# Nanobody mutants against an Acetobacterium sigma-70 region 4 protein

The target was an RNA polymerase sigma-70 region 4 domain-containing protein from Acetobacterium.

Target sequence: MKTLKHQITQLDGQIFRNTQYRRHYQNRLAQIDGDTEATARRCQNRIDRLTDQIEADQHQVERLQARMIDLIEGLGDRRIQEILTRRYVGNESFETIAAAMHYDLRWVYRLHQQGLRLINPLEAA

Starting nanobody, numbered sequentially along the chain: QVQLQESGGGLVQAGGSLRLSCAASGFTDSSSLMGWYRQAPGKEREFVAWISKIGITLYADSVKGRFTISRDNAKNTVYLQMNSLKPEDTAVYYCARTSGYGPGSTAYWGQGTQVTVSS

In silico complex, binder last:
Amino acid sequence: MKTLKHQITQLDGQIFRNTQYRRHYQNRLAQIDGDTEATARRCQNRIDRLTDQIEADQHQVERLQARMIDLIEGLGDRRIQEILTRRYVGNESFETIAAAMHYDLRWVYRLHQQGLRLINPLEAA
Amino acid sequence: QVQLQESGGGLVQAGGSLRLSCAASGFTDSSSLMGWYRQAPGKEREFVAWISKIGITLYADSVKGRFTISRDNAKNTVYLQMNSLKPEDTAVYYCARTSGYGPGSTAYWGQGTQVTVSS
């Protein structure tokens, strides 16, 4: 579970940075008139490469998130499924999860750890 | 061909209720999340609610206790029951299908349905 979440977080960071780089070149291209064709072509090439990379990274995030959810849905305990989904898909704090499920916080931590013990070997496979 | 079809928007007085529907078609896998986002004029699109395939729900703090999301997996449809509506709920409501939040999540969006809450 934590490995998939870490990979998703790294890809989200890459997507964010590359989106900002692409916006920079899009803004620069919008300011270039036809007098600088070679510069406009270089800007467009960078925009295109960044677009391809962003799309590839987005598809990988989707695959990793789908795998996370598939692993969680394969568990047999609804309490654990809900905690892991809220934590790793919904990005809720453990305090928020405990309030939402009407559990005390220590019980949420215990179920979470039990869930990680069940999922981590499956993730490595 | 992925399609999301929203319905149920309209004009309602404060304190009133509306029920939004979103039918999904063209998806070949069991999508994990379907939900609702909204966008008020001049503001960024914000999360409202989502529901997982197995029925786990998440709500924005601003709508907790007033809105209820539900899902009919056999019809591939999600519903948003909106009660105790406030003028602040006025927005275009978008149905979405996504695998998560983050900037890397790819979402399929519906066309949007207008909800207007008059005072």

All structures and outcomes below were predicted computationally, and none was tested in the laboratory.

## 1. p.Ile54Leu

The replacement p.Ile54Leu, in CDR2 of the nanobody, lowered predicted affinity. Ile54 had rested against target Glu73 and Gln81 and formed a backbone hydrogen bond with target Arg78, whereas the mutant could not be placed reliably on the target. Leucine has the same size as isoleucine but branches farther from the backbone, so shape may have mattered here. The starting nanobody remained the parent sequence.

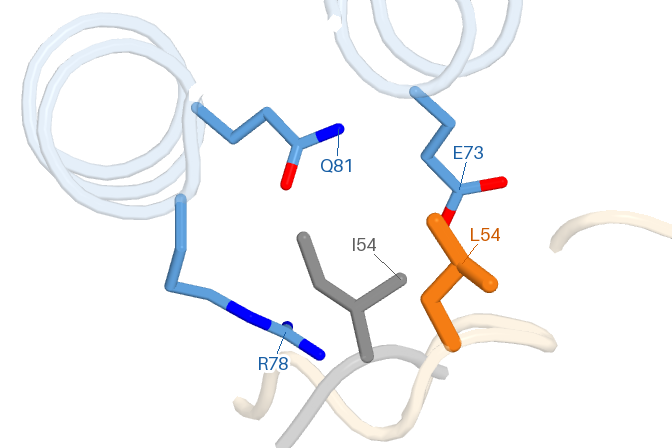
The p.Ile54Leu mutant laid onto the parent pose near target Glu73, Arg78 and Gln81, with the old side chain gray, the new one orange and target residues blue. In every panel, a dashed line is a polar contact in that particular model; only those that persist from model to model count as bonds in the text.

## 2. p.Ser105Arg

With p.Ser105Arg in CDR3, predicted affinity was essentially unchanged. Ser105 had formed a hydrogen bond with target Gln65, while the longer arginine only grazed target Arg63. That hydrogen bond therefore appeared dispensable, but the replacement offered no advantage and was not kept.

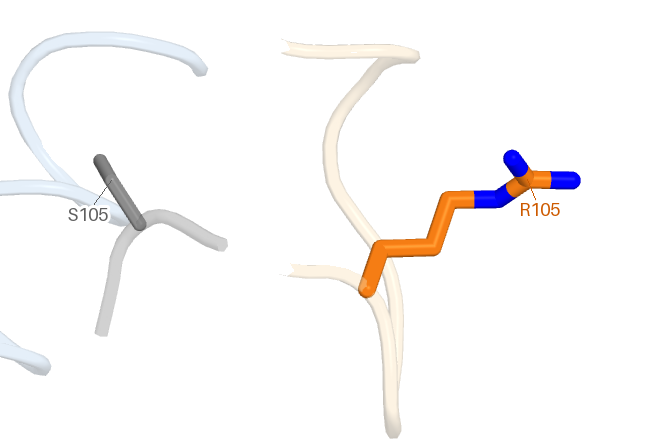
The p.Ser105Arg site, with the parent laid onto the mutant pose and no target residue close enough to draw.

## 3. p.Ile56Trp

Predicted affinity was lower for the CDR2 mutant p.Ile56Trp. Ile56 had lain against Glu82 and Thr85 on a target helix, and no dependable binding arrangement emerged with tryptophan. The indole ring may have been too bulky for this surface. Ile56 was retained.

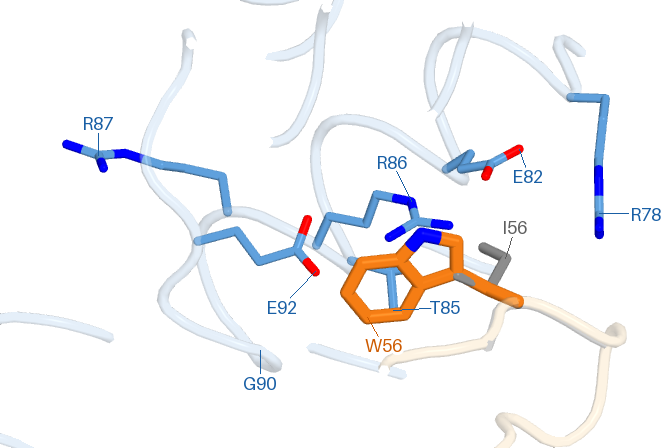
The p.Ile56Trp mutant laid onto the parent pose, with target residues including Glu82, Thr85 and Arg86.

## 4. p.Leu58Arg

The CDR2 replacement p.Leu58Arg gave lower predicted affinity than the parent sequence. Leu58 had packed against target Gly90 and Glu92, but the mutant's position on the target was uncertain. Although arginine could in principle pair with that glutamate, the site seemed better suited to a compact, nonpolar side chain. Leucine stayed in place.

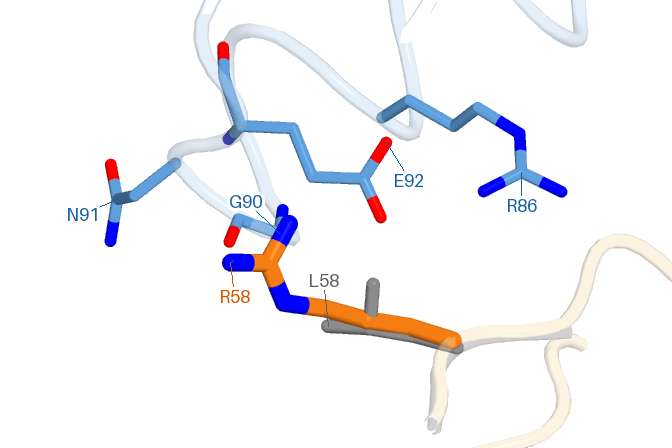
The p.Leu58Arg mutant laid onto the parent pose near target Arg86, Gly90, Asn91 and Glu92.

## 5. p.Gly104Asp

In CDR3, p.Gly104Asp lowered predicted affinity and was discarded. Gly104 had made a backbone hydrogen bond with target Asp12, and the mutant yielded no trustworthy complex. Aspartate both restricts the backbone and adds a negative charge, either of which could have disturbed the loop.

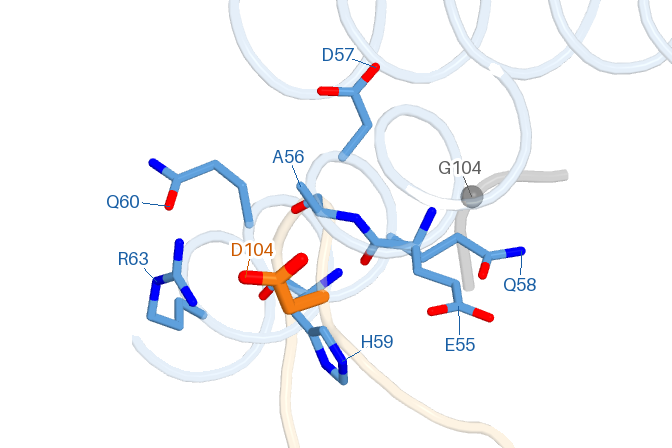
The p.Gly104Asp mutant laid onto the parent pose, with target residues including Glu55, His59 and Arg63.

## 6. p.Ile54Arg

The CDR2 mutant p.Ile54Arg had lower predicted affinity. Isoleucine's contacts with target Glu73, Arg78 and Gln81 gave way to an ill-defined interface. Because both a long, charged residue and the similar leucine fared worse, the site probably favored isoleucine's particular shape. The parent sequence was unchanged.

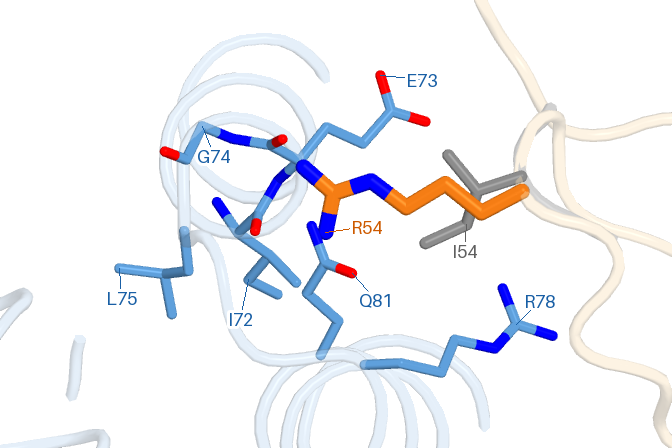
The p.Ile54Arg mutant laid onto the parent pose, with target residues including Glu73, Arg78 and Gln81.

## 7. p.Lys53Phe

After p.Lys53Phe in CDR2, predicted affinity was lower. Lys53 had lain against target Glu73 and formed a salt bridge with it, while the mutant could not be positioned with confidence. A phenyl ring offers a carboxylate neither a positive charge nor a hydrogen bond, which may explain the decline. The replacement was not kept.

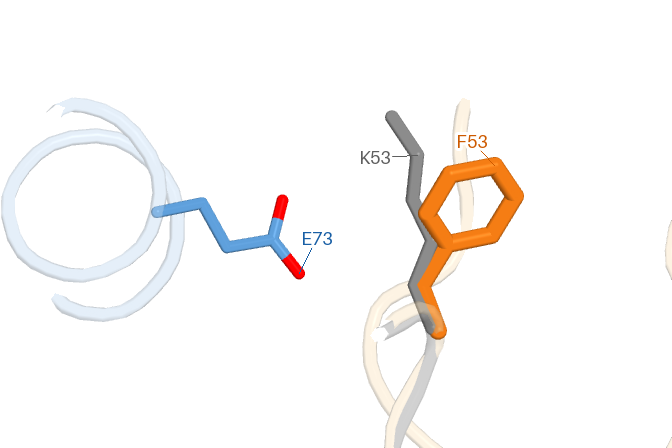
The p.Lys53Phe mutant laid onto the parent pose beside target Glu73.

## 8. p.Tyr101Phe

The CDR3 replacement p.Tyr101Phe gave higher predicted affinity and entered the parent sequence. Both rings packed against target Gly90, so the contacts did not explain the gain. One possibility was that the tyrosine hydroxyl had been partly buried without a good partner.

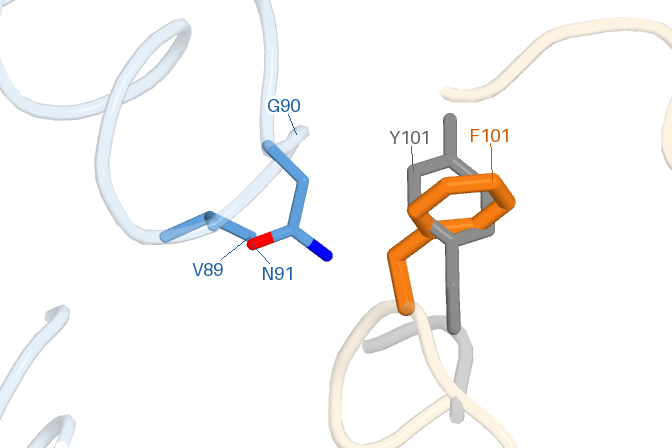
The p.Tyr101Phe site with target Val89, Gly90 and Asn91.

## 9. p.Leu33Arg

Predicted affinity was higher with p.Leu33Arg in CDR1, which was carried forward alongside p.Tyr101Phe. Leu33 had packed against target Ile69. Arginine preserved that contact and added salt bridges to target Asp70 and Glu73, suggesting that its aliphatic stem and charged tip matched neighboring nonpolar and acidic parts of the helix.

The nanobody also shifted on the target. Its Trp50 moved from target Val89 to Ile69, its Lys53 gained a backbone hydrogen bond to target Glu73, and its Leu58 came against target Gly90. Nanobody Ser99 lost its contacts with target Glu62 and Gln65.

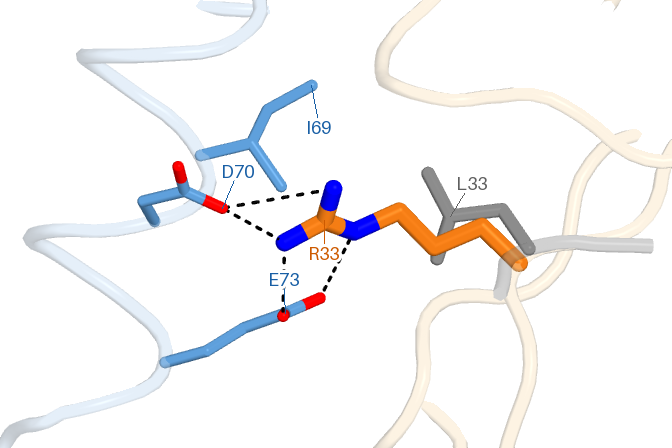
The p.Leu33Arg site with target Ile69, Asp70 and Glu73, showing the parent laid onto the mutant pose.

## 10. p.Arg33Lys

At the same CDR1 position, p.Arg33Lys lowered predicted affinity. Lysine still touched target Ile69 and formed salt bridges with Asp70 and Glu73, so the contacts alone did not account for the difference. Arginine's broad guanidinium group may have spanned the carboxylates with better geometry. Arg33 was retained.

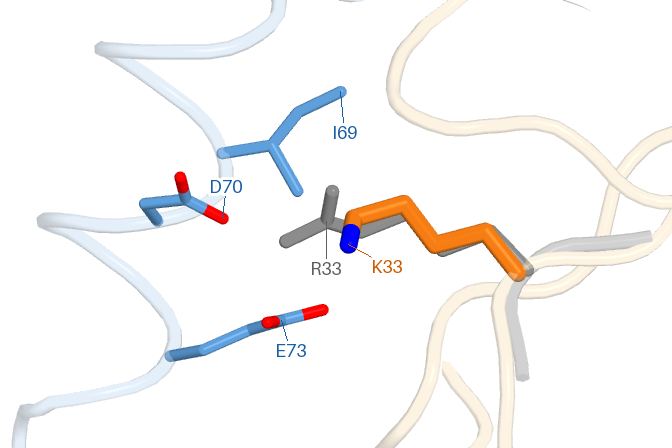
The p.Arg33Lys site with target Ile69, Asp70 and Glu73.

## 11. p.Leu58His

For p.Leu58His in CDR2, predicted affinity was much lower. In this parent sequence, Leu58 nestled against target Thr85, Arg86, Val89 and Gly90; with histidine, no reliable complex was obtained. Together with the arginine mutant, this suggested that the patch preferred an aliphatic side chain to a polar one. Leu58 was kept.

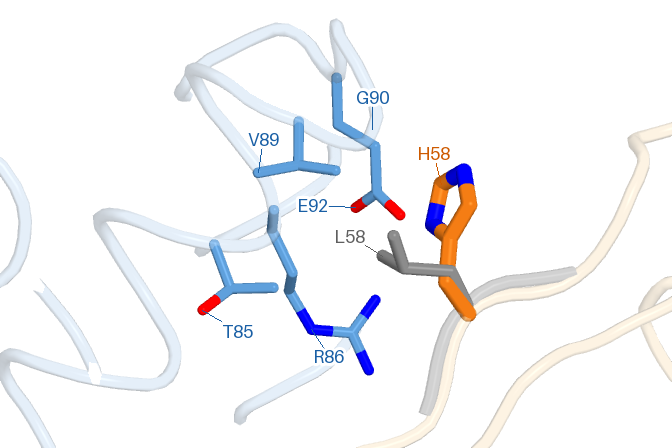
The p.Leu58His mutant laid onto the parent pose near target Thr85, Arg86, Val89, Gly90 and Glu92.

## 12. p.Trp50Ile

The CDR2 replacement p.Trp50Ile sharply lowered predicted affinity and was discarded. Trp50 had leaned on target Ile69, and the mutant's binding mode was left unresolved. Isoleucine is also hydrophobic, so the reach and flat surface of the indole were probably what mattered.

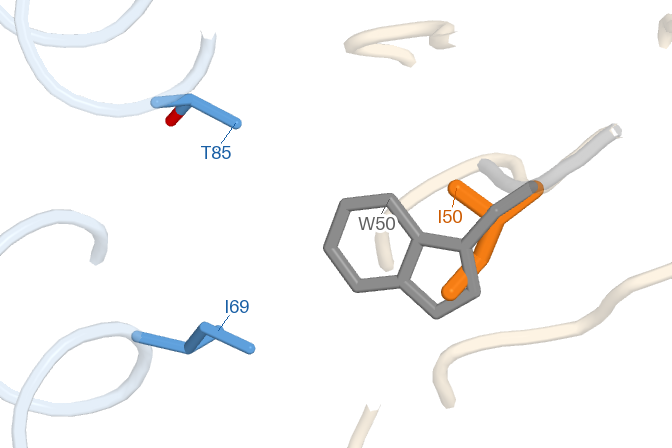
The p.Trp50Ile mutant laid onto the parent pose near target Ile69 and Thr85.

## 13. p.Lys53Ser

The CDR2 mutant p.Lys53Ser had higher predicted affinity and became the parent sequence. By this stage, Lys53 packed against target Glu73 and made a backbone hydrogen bond to it, but the salt bridge came from nanobody Arg33. Serine kept the backbone bond and added a side-chain hydrogen bond to the same glutamate. Unlike phenylalanine, it remained a polar partner, and lysine's charge may no longer have been needed.

Hydrogen bonds also appeared in CDR3, linking nanobody Gly102, Ser105 and Thr106 to target Gln65, His59 and Glu62, respectively. These may have contributed to the gain.

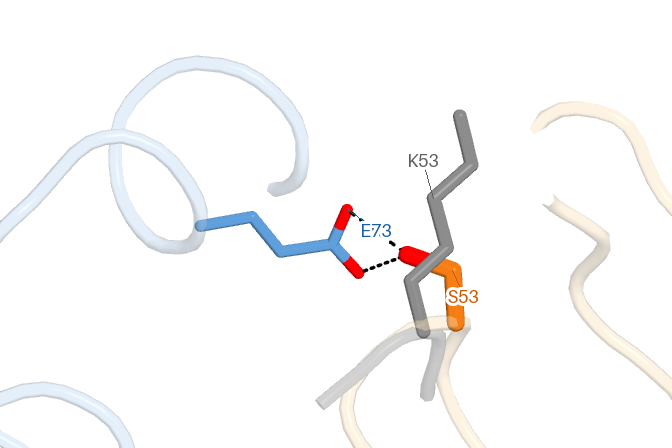
The p.Lys53Ser site with target Glu73.

## 14. p.Arg33Tyr

With p.Arg33Tyr in CDR1, predicted affinity was far lower. Tyrosine maintained the packing against target Ile69 but lost the salt bridges to Asp70 and Glu73, and its hydroxyl apparently could not substitute for a charge. Nanobody Trp50 also lost contact with target Ile69, and the backbone hydrogen bonds from nanobody Ser53 and Gly102 to target Glu73 and Gln65 disappeared. The replacement was not kept.

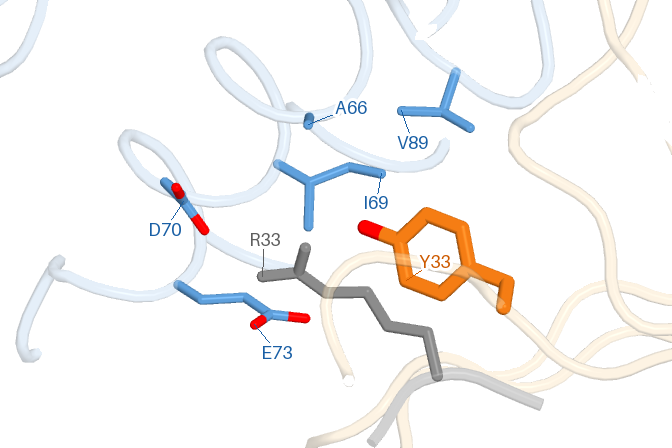
The p.Arg33Tyr site with target Ala66, Ile69, Asp70, Glu73 and Val89.

## 15. p.Arg33Phe

The CDR1 replacement p.Arg33Phe gave much lower predicted affinity, leaving the parent sequence unchanged. Phenylalanine touched target Ile69 but could not pair with Asp70 or Glu73. Nanobody Phe101 gained a backbone hydrogen bond to target Gln65, but the backbone bonds of nanobody Ser53 and Gly102 were lost, as was the bond from its Ser105 to target His59. Packing alone again seemed a poor substitute for packing combined with charge.

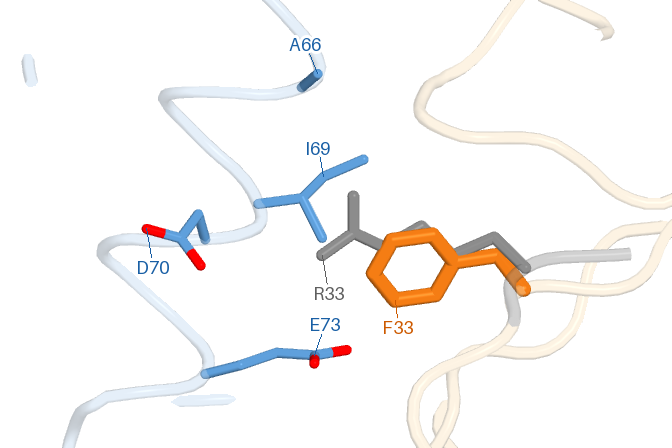
The p.Arg33Phe site with target Ala66, Ile69, Asp70 and Glu73.

## What the predictions favored

The best design was p.Leu33Arg/p.Lys53Ser/p.Tyr101Phe. Its predicted affinity was far higher than that of the starting nanobody, and its interface was modelled with confidence.

Final sequence: QVQLQESGGGLVQAGGSLRLSCAASGFTDSSSRMGWYRQAPGKEREFVAWISSIGITLYADSVKGRFTISRDNAKNTVYLQMNSLKPEDTAVYYCARTSGFGPGSTAYWGQGTQVTVSS

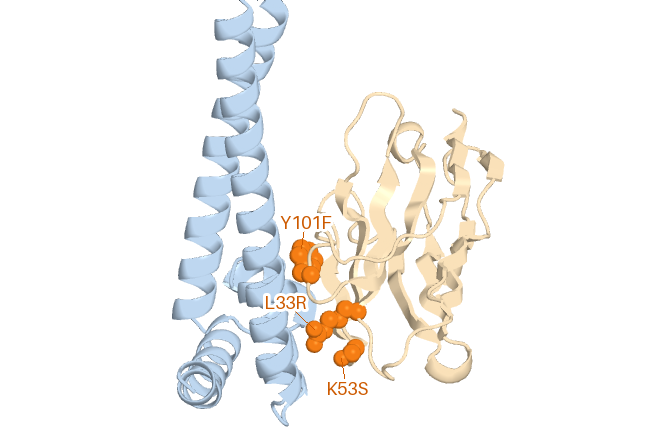
The final complex, with the target pale blue, the nanobody pale orange and the side chains of p.Leu33Arg/p.Lys53Ser/p.Tyr101Phe as orange spheres.

The predictions favored a binder that met target Ile69, Asp70 and Glu73 with both packing and polar chemistry. Arginine at nanobody position 33 supplied both, outperforming leucine and lysine and far outperforming tyrosine and phenylalanine. Alongside it, position 50 favored the large tryptophan ring, and position 53 a small hydrogen-bonding serine.

Along the target surface from Glu73 to Gly90, the preferred nanobody residues were the branched, aliphatic Ile54, Ile56 and Leu58, with Phe101 against target Val89. The final model also held hydrogen bonds from CDR3 to target His59, Glu62 and Gln65, and a salt bridge from framework Lys64 to target Glu92, although their individual contributions were not isolated.

Within the nanobody, the predictions argued against removing the charge at 33, shrinking Trp50, introducing large rings at 53 or 56, reshaping Ile54, making 58 polar or replacing Gly104 with aspartate. Added positive charge was not generally favored: arginine lowered predicted affinity at 54 and 58, made little difference at 105, and helped only at 33, where it packed against the target while reaching its acidic side chains.